# Changing a nanobody's interface with a PTS EIIA type-4 domain-containing protein

The starting design is a 123-residue nanobody that sits against a helix, a loop and a second helix of its target, a PTS EIIA type-4 domain-containing protein from Lachnospiraceae. All structures and binding outcomes here are computational estimates, and none has been measured.

Target sequence: MVGLIIASHGEFCEGLKKTAEMFTGPIAQCRALPLQPGMTGEAYDVILEEAIDALDEGQGVVVMTDLKGGTPFNRCAGMVFRGKRIRVLTGMNLPMVMSVGLMLDRNIPMEEIAKEALEAAASGISAINKD

Starting design: QVQLVETGGGLVQAGGSLRLSCAASGSISGIRFMGWFRQAPGKEREFVATIFVRSGSTYYADSVKGRFTISRDNGKNMVYLQMHSLKPEDTAIYYCAADGLRVDDDGGPLQYWGQGTQVTVSS

Co-folded model of the target and the binder:
Amino acid sequence: MVGLIIASHGEFCEGLKKTAEMFTGPIAQCRALPLQPGMTGEAYDVILEEAIDALDEGQGVVVMTDLKGGTPFNRCAGMVFRGKRIRVLTGMNLPMVMSVGLMLDRNIPMEEIAKEALEAAASGISAINKD
Amino acid sequence: QVQLVETGGGLVQAGGSLRLSCAASGSISGIRFMGWFRQAPGKEREFVATIFVRSGSTYYADSVKGRFTISRDNGKNMVYLQMHSLKPEDTAIYYCAADGLRVDDDGGPLQYWGQGTQVTVSS
């Protein structure tokens, strides 16, 4: 089973996980990891590494982040450099989390899950037009 | 609404073959992958196989890999499970499933199940 981390500045990741679960039901291999006010990047690394190691059962972990270039994203990029088996996504939204929540228990490789998650996120972004 | 109807179940001897079919009808625009699950008496429903609608990529449970093949008919919303080298342990109700995300619907989950078809493998 592929693991899922939802990482954000503040509590956004917790709300996102809870809201996604209203639609998917409980997501078993999923953790929300907020960067709390006043938390250092180094303190976040400890929490992040523990979660990656706990969730990686040999199939890897998809990591969703709120803001490209923010602290959660930068610390996840550091974990990639350290050789952790993760795929890091940015710009997370509800469709992204819901899509992955449906795929984790289907023996689908982490790379394909990440591709589908990015497509779901993008397709959920639109504007209403008369045409 | 998506409706899924399974056919092709039945009784087969161990070592035999069987082909299950799943016909999907209704509003299928939000479906991203389809697949098969099974439930043996007294056990939880377990994953069997999935196929991605867009890419055609396939994935299997370890217990059926090399014996079962999932496929999809282009232009017809049909999904098939070809089963070979059947074992008594494959005896179960087989469910077709379709999953995806809503893009044009009322905001609920896009997960649909068929009624199931019985497969019985005699020794």
């Amino acid at each position: 089973m592929v693991g899922l981390i939802i990482a954000s500045h503040g509590e956004f990741c917790e709300g996102l996980k809870k809201t996604a679960e209203m639609f998917t039901g409980p997501i078993a291999q999923c953790r929300a990891l907020p960067l709390q006010p006043g938390m250092t990047g180094e303190a976040y690394d400890v929490i992040l590494e523990e979660a990656i190691d706990a969730l990686d059962e040999g199939q890897g972990v998809v990591v969703m982040t709120d803001l490209k270039g923010g602290t959660p994203f930068n610390r996840c990029a550091g974990m990639v450099f350290r050789g952790k088996r993760i795929r890091v996504l940015t710009g997370m939204n509800l469709p992204m989390v819901m899509s992955v929540g449906l795929m984790l228990d289907r023996n689908i490789p982490m790379e394909e899950i990440a591709k589908e998650a990015l497509e779901a996120a993008a397709s959920g972004i639109s504007a209403i037009n008369k045409d | 609404q998506v409706q899924l109807v399974e056919t092709g179940g039945g009784l087969v001897q161990a070592g035999g073959s069987l082909r299950l079919s799943c016909a999907a009808s209704g509003s299928i625009s939000g479906i991203r992958f389809m697949g098969w699950f099974r439930q043996a008496p007294g056990k939880e429903r377990e994953f069997v196989a999935t196929i991605f609608v867009r890419s055609g990529s396939t994935y299997y449970a370890d217990s059926v890999k090399g014996r079962f093949t999932i496929s999809r008919d282009n232009g017809k919303n049909m999904v098939y499970l070809q089963m070979h080298s059947l074992k008594p342990e494959d005896t179960a109700i087989y469910y077709c499933a379709a999953d995806g995300l809503r893009v044009d619907d009322d905001g609920g989950p896009l997960q649909y199940w068929g009624q199931g078809t019985q497969v019985t493998v005699s020794s």

Numbering runs sequentially along each chain, without an antibody scheme. Target residues are always identified as such, and all others belong to the binder.

Of the three binding loops, CDR1 supplies Arg32, which forms a salt bridge with target Glu116, and Phe33, which lies against target Leu102, Met103 and Arg106. In CDR2, Thr50, Phe52 and Tyr59 gather around target Ile108, while Arg54 pairs with target Glu119. In CDR3, Asp99 pairs with target Arg106, Leu101 touches target Met98, and Pro109 touches target Phe23. The framework adds Phe37 and Phe47 against target Arg106, and a backbone hydrogen bond from Tyr60 to target Asn107.

## Leu110 to Met

If Leu110 is changed to Met, the binder is predicted to bind worse than the starting design. This CDR3 leucine has no steady target contact, and the new design cannot be placed with confidence, so the contacts do not explain the loss. The starting design stays.

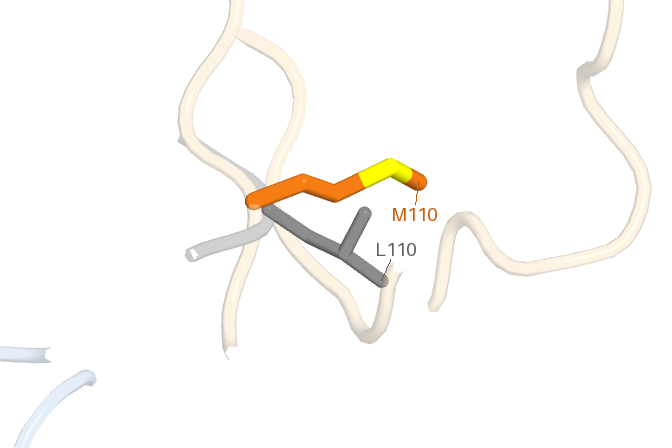
Leu110 to Met, with the old side chain gray and the new one orange; target residues, blue in these close-ups, are too distant to appear. Only one of the repeated predictions is pictured each time, with dashes for its possible hydrogen bonds; only those that persist from model to model count as bonds in the text.

## Val103 to Asn and Gly108 to Leu

Carrying Val103 to Asn and Gly108 to Leu, the binder forms a predicted interaction that roughly matches that of the starting design. In CDR3, Val103 has no steady contact and Gly108 only grazes target Phe23. Neither replacement engages the target, and Arg32 loses its contact with target Ala120. The changes are not kept.

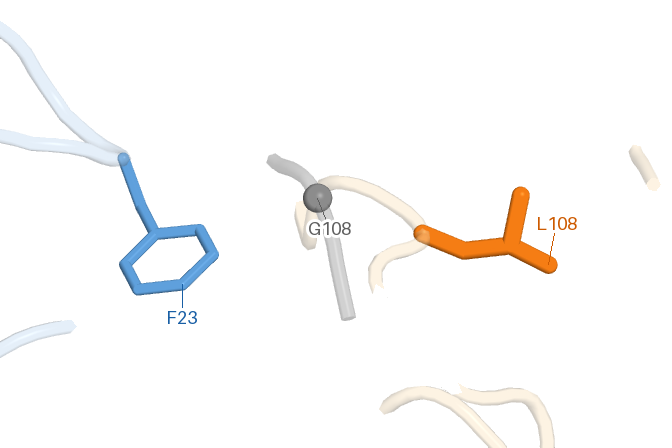
Gly108 to Leu, with target Phe23.

## Tyr59 to Ile

Tyr59 to Ile yields a binder expected to grip the target far less firmly than the starting design. The CDR2 tyrosine spreads across target Ile108, Pro109 and Glu112, whereas the isoleucine design has no reliable placement. A shorter, branched side chain probably cannot cover this stretch as a flat ring does. Tyr59 stays.

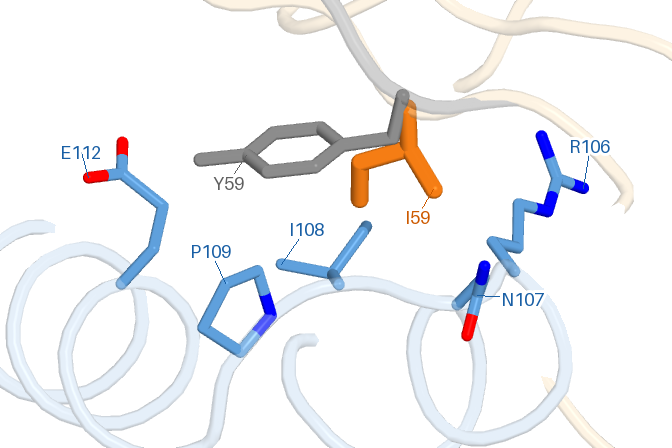
Tyr59 to Ile, laid onto the earlier design's pose, with target Ile108, Pro109 and Glu112.

## Gly107 to Trp

As far as predicted binding goes, Gly107 to Trp is detrimental. The glycine makes no steady target contact, and the new design's position is uncertain. A bulky ring might restrict the shapes open to CDR3, but the contacts give no explanation. The change is dropped.

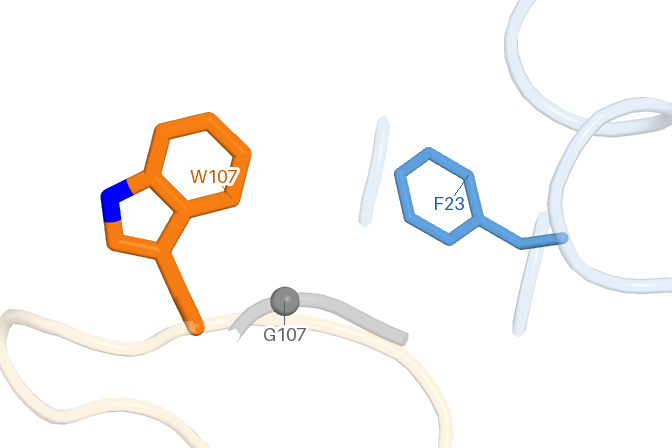
Gly107 to Trp, laid onto the earlier design's pose, with target Phe23.

## Thr50 to Phe

The binder with Thr50 to Phe is a far weaker predicted hit than the starting design. The small CDR2 threonine rests against target Ile108, and with phenylalanine no convincing arrangement emerges. There may be too little room for a ring beside the target loop. Thr50 stays.

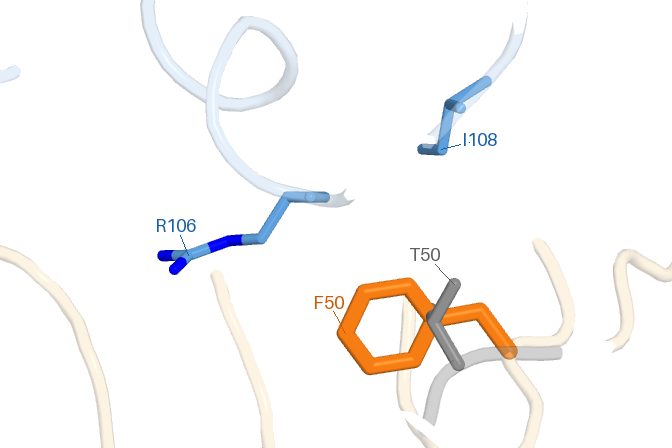
Thr50 to Phe, with target Arg106 and Ile108.

## Tyr59 to Met and Gly107 to Thr

With Tyr59 to Met and Gly107 to Thr, the modelled association seems to deteriorate sharply. A flexible chain replaces the ring that covers target Ile108, Pro109 and Glu112, while threonine replaces a glycine with no steady contact. The design cannot be placed reliably. Loss of the ring is a plausible cause, though either change could contribute, and neither is kept.

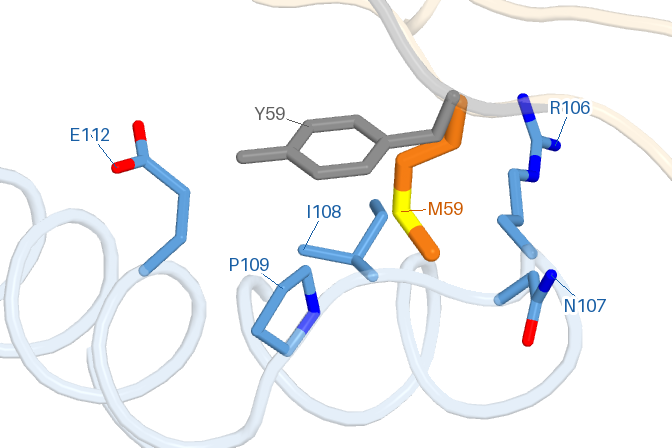
Tyr59 to Met, laid onto the earlier design's pose, with target Ile108, Pro109 and Glu112.

## Asp99 to Val

If Asp99 is changed to Val, the binder is predicted to bind better than the starting design. This CDR3 position trades a salt bridge with target Arg106 for nonpolar contact with target Leu102. Elsewhere, Gln111 gains a hydrogen bond to target Arg106 and Asp62 to target Asn107, while Pro109 leaves target Phe23.

Burying a charge means stripping away its water, so valine may be the better neighbour for the target's leucine, especially when the arginine finds another partner. This becomes the best design so far.

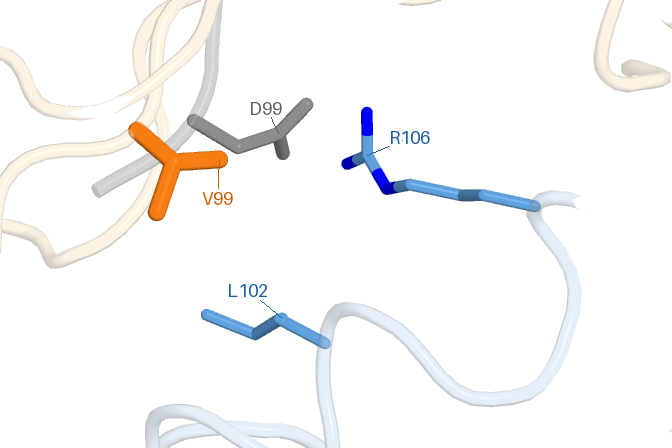
Asp99 to Val, with target Leu102 and Arg106.

## Phe33 to Ile and Tyr59 to Arg

Carrying Phe33 to Ile and Tyr59 to Arg, the binder forms a computed interaction far weaker than that of the best design so far. Beforehand, Phe33 lies against target Met103 and Arg106, and Tyr59 against target Asn107, Ile108, Pro109 and Glu112. Without these rings there is no trustworthy placement. The two effects cannot be separated, and both changes are dropped.

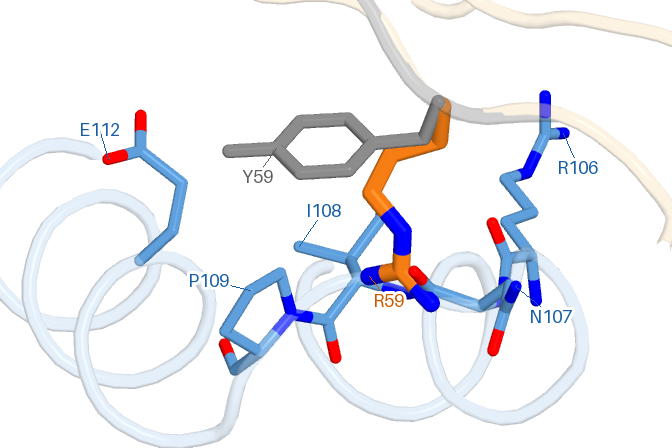
Tyr59 to Arg, laid onto the earlier design's pose, with target Asn107, Ile108, Pro109 and Glu112.

## Asp105 to Gly and Leu110 to Met

Asp105 to Gly with Leu110 to Met yields a binder expected to grip more firmly than the best design so far. Position 105 has no steady contact before or after. Leu110 by now touches target Phe23, Met98 and Leu102, whereas methionine only brushes the last of these.

The gains lie elsewhere in CDR3. Leu101 reaches target Glu116, and Val103 meets target Pro95 and makes a backbone hydrogen bond to target Ser123, although Asp62 loses its bond to target Asn107. The loop may be settling differently. Met110 alone was unfavourable in the starting design, so its effect may depend on Val99 or Gly105, or the glycine may outweigh it. Both changes are carried forward.

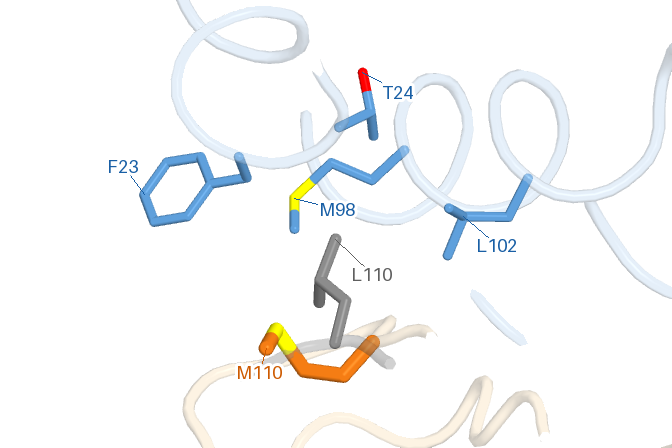
Leu110 to Met, with target Phe23, Thr24, Met98 and Leu102.

## Tyr59 to Lys

For predicted binding, Tyr59 to Lys is strongly detrimental. In the best design so far, the tyrosine covers target Asn107, Ile108 and Pro109, but the lysine design finds no dependable position. Although lysine could in principle pair with target Glu112, charge appears to be no substitute for the ring's broad surface. Tyr59 stays.

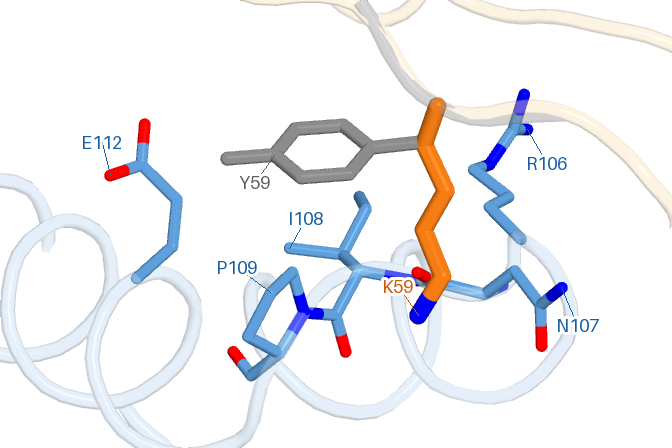
Tyr59 to Lys, laid onto the earlier design's pose, with target Asn107, Ile108, Pro109 and Glu112.

## Arg32 to Leu and Phe33 to Leu

The binder with Arg32 to Leu and Phe33 to Leu is a weaker predicted hit than the best design so far. Arg32 forms salt bridges with target Glu116 and Glu119, while Leu32 has no steady partner. Leu33 keeps the contact with target Met103 but not with target Arg106.

Thr50 gains contact with target Ile108, but Leu101 leaves target Ser99 and Glu116, and Val103 leaves target Pro95. The lost charge and the lost ring in CDR1 may both matter. Neither change is kept.

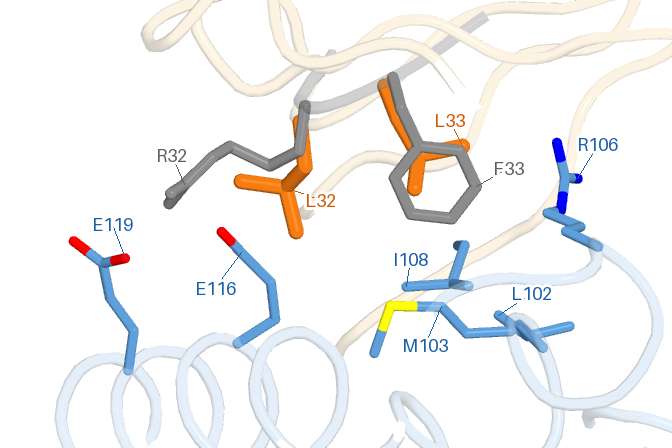
Arg32 to Leu and Phe33 to Leu, with target Met103, Arg106, Glu116 and Glu119.

## Asp106 to His

With Asp106 to His, the modelled association seems to deteriorate greatly relative to the best design so far. This CDR3 aspartate has no steady target contact, and the histidine design cannot be confidently positioned, leaving the loss unexplained. The change is not adopted.

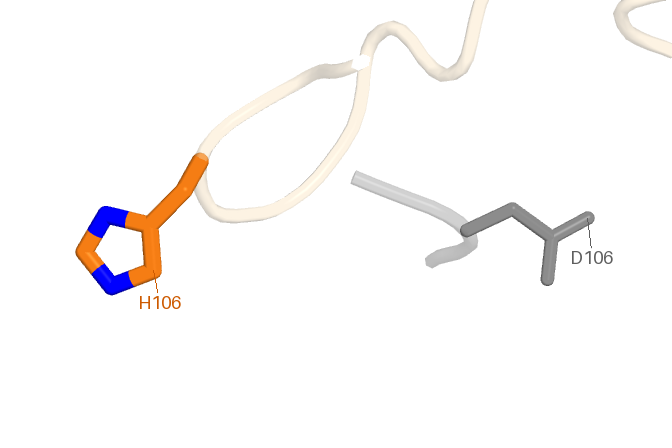
Asp106 to His, laid onto the earlier design's pose, with no target residue near enough to draw.

## Ile28 to Thr and Phe33 to Tyr

If Ile28 is changed to Thr and Phe33 to Tyr, the binder is predicted to bind better than the best design so far. In CDR1, position 28 has no steady contact either way. Tyr33 preserves the ring's contacts with target Met103 and Arg106 and extends to target Glu116.

Thr50 gains a hydrogen bond to target Arg106, Leu101 exchanges target Ser99 and Glu116 for target Ala120, and Arg32 loses its salt bridge with target Glu119. A ring with a polar tip plausibly suits this partly charged surface, but neither change is tested alone. Both are carried forward.

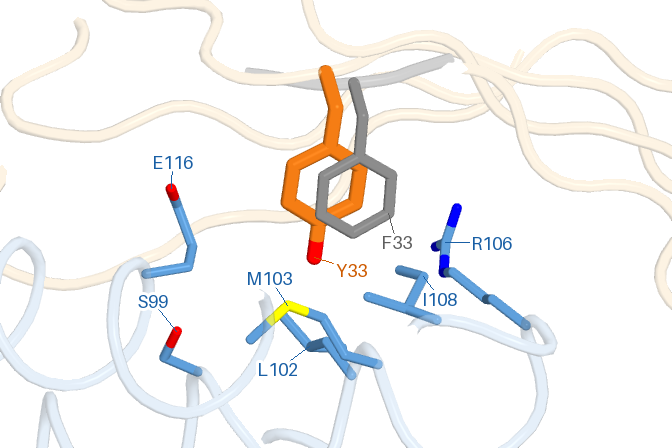
Phe33 to Tyr, with target Met103, Arg106 and Glu116.

## Val53 to Trp

Carrying Val53 to Trp, the binder forms a predicted interaction weaker than that of the best design so far. Neither side chain steadily touches the target, so the contacts offer no reason. The extra bulk might disturb CDR2 next to Phe52. Val53 stays.

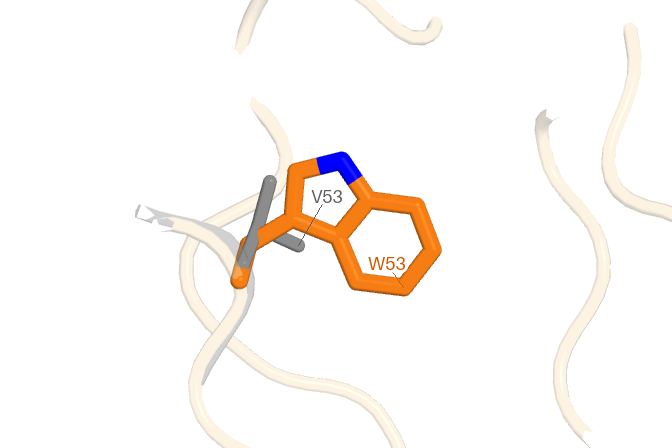
Val53 to Trp, with no target residue near enough to draw.

## Asp106 to His, with Thr28 and Tyr33 in place

Asp106 to His now yields a binder expected to grip more firmly than the best design so far. Neither aspartate nor histidine makes a steady contact, but neighbouring Gly107 gains a backbone-to-backbone hydrogen bond with target Gly124, and Pro109 settles against target Leu102.

The benefit therefore seems indirect, perhaps through the shape of CDR3. The same change was strongly unfavourable before Thr28 and Tyr33 were present, so its predicted effect depends on the rest of the binder. His106 is carried forward.

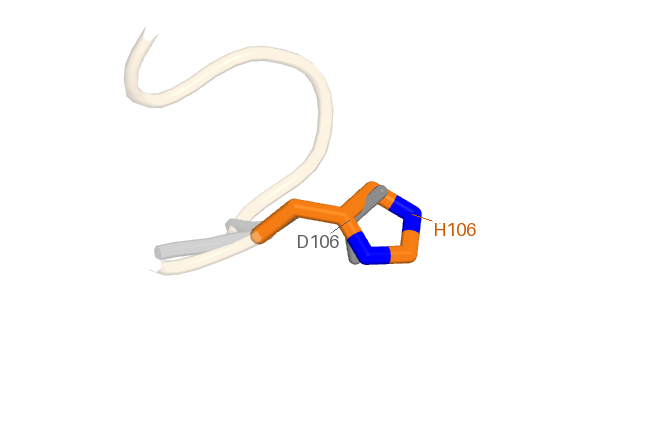
Asp106 to His, with the target too distant to appear.

## Phe52 to Arg

As far as computed binding goes, Phe52 to Arg is highly detrimental. The CDR2 ring lies against target Ile108, Glu112 and Glu116, whereas arginine forms salt bridges with those glutamates and leaves the isoleucine.

Tyr33 gains contact with target Ile108 and a hydrogen bond to target Glu112, but its packing against target Arg106 is lost, as is Thr50's hydrogen bond to that residue. Arg32 pairs with target Glu119 but stops resting against target Glu116. The new charge pairs apparently do not repay the lost packing and the disturbance nearby. Phe52 stays.

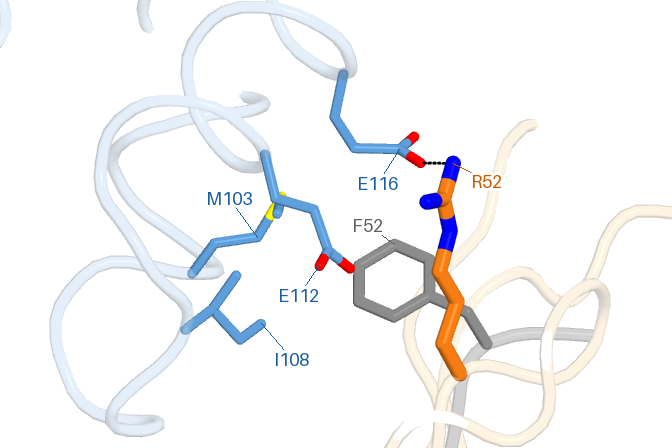
Phe52 to Arg, with target Met103, Ile108, Glu112 and Glu116.

## Leu101 to Glu and Gly108 to Asp

The binder with Leu101 to Glu and Gly108 to Asp is a weaker predicted hit than the best design so far. Leu101 rests on target Glu119 and Ala120, while its replacement has no steady contact. Gly108 skims target Pro95 and Ser123, and Asp108 instead skims target Phe23.

The binder shifts and gains some contacts, including a hydrogen bond from Asp62 to target Asn107, but Arg32, Phe52 and Tyr59 lose packing against target Glu116, Glu112 and Asn107, respectively. The acidic target helix may repel the added negative charge, though neither change is isolated. Both are dropped.

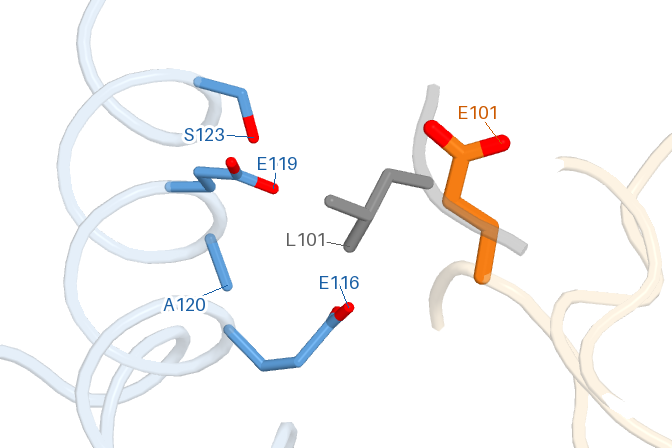
Leu101 to Glu, with target Glu116, Glu119, Ala120 and Ser123.

## Phe52 to Ile

With Phe52 to Ile, the modelled association seems to deteriorate relative to the best design so far. Isoleucine keeps target Ile108 and Glu112 and adds target Met103, but no longer reaches target Glu116.

The binder shifts. Tyr33 gains contacts with target Ser99 and Leu102, Arg32 moves its packing from target Glu116 to target Ala120, Leu101 leaves target Glu119, and Arg102 leaves target Ser123. Being nonpolar seems insufficient here, and the ring's shape probably matters too. Phe52 stays.

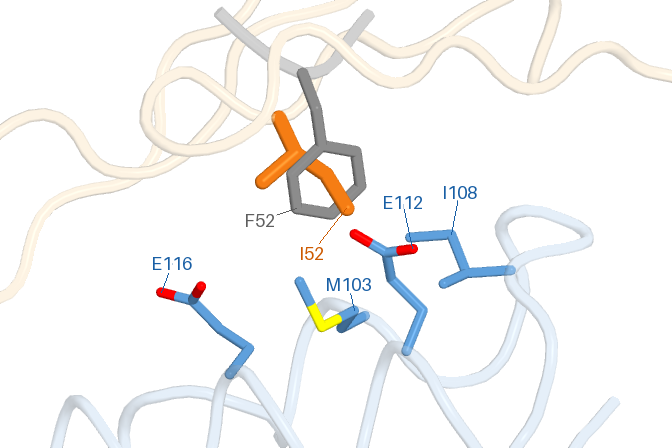
Phe52 to Ile, with target Met103, Ile108, Glu112 and Glu116.

## The final design and what the target favors

The best design overall carries Ile28 to Thr, Phe33 to Tyr, Asp99 to Val, Asp105 to Gly, Asp106 to His and Leu110 to Met. It is predicted to bind far better than the starting design, and its interface is modelled with confidence.

Final design: QVQLVETGGGLVQAGGSLRLSCAASGSTSGIRYMGWFRQAPGKEREFVATIFVRSGSTYYADSVKGRFTISRDNGKNMVYLQMHSLKPEDTAIYYCAAVGLRVDGHGGPMQYWGQGTQVTVSS

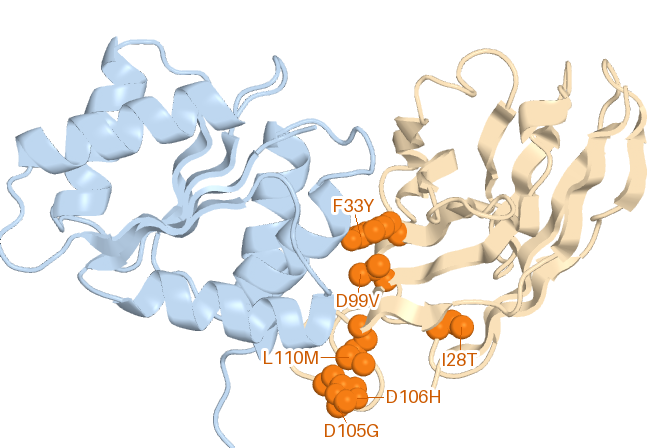
The whole final complex, with the target pale blue, the binder pale orange and the side chains that differ from the start as orange spheres.

The predictions favor aromatic rings across the centre of the site. Tyr59 covers target Asn107 to Pro109 and hydrogen-bonds to target Glu112. Phe52 spans target Ile108, Glu112 and Glu116, and Tyr33 lies against target Met103, Arg106 and Glu116. Target Arg106 also meets Phe37 and Phe47 and takes uncharged hydrogen-bond partners, the small Thr50 and Gln111. Arg32 supplies a positive charge opposite target Glu116.

In CDR3, the favored design places nonpolar side chains against the helices: Val99 on target Leu102, Leu101 on target Glu119 and Ala120, and Pro109 on target Pro95, Met98, Ser99 and Leu102. The backbone of Gly107 bonds to target Ser123 and Gly124.

The predictions argue against replacing the rings at 52 and 59 with aliphatic or positively charged side chains, even where a salt bridge is available, and against bulky rings at 50, 53 and 107. Less certainly, because the evidence comes from paired changes, they disfavor leucines at 32 and 33 and acids at 101 and 108. Positions with little direct contact, such as 106 and 110, are best judged afresh whenever the rest of the binder changes.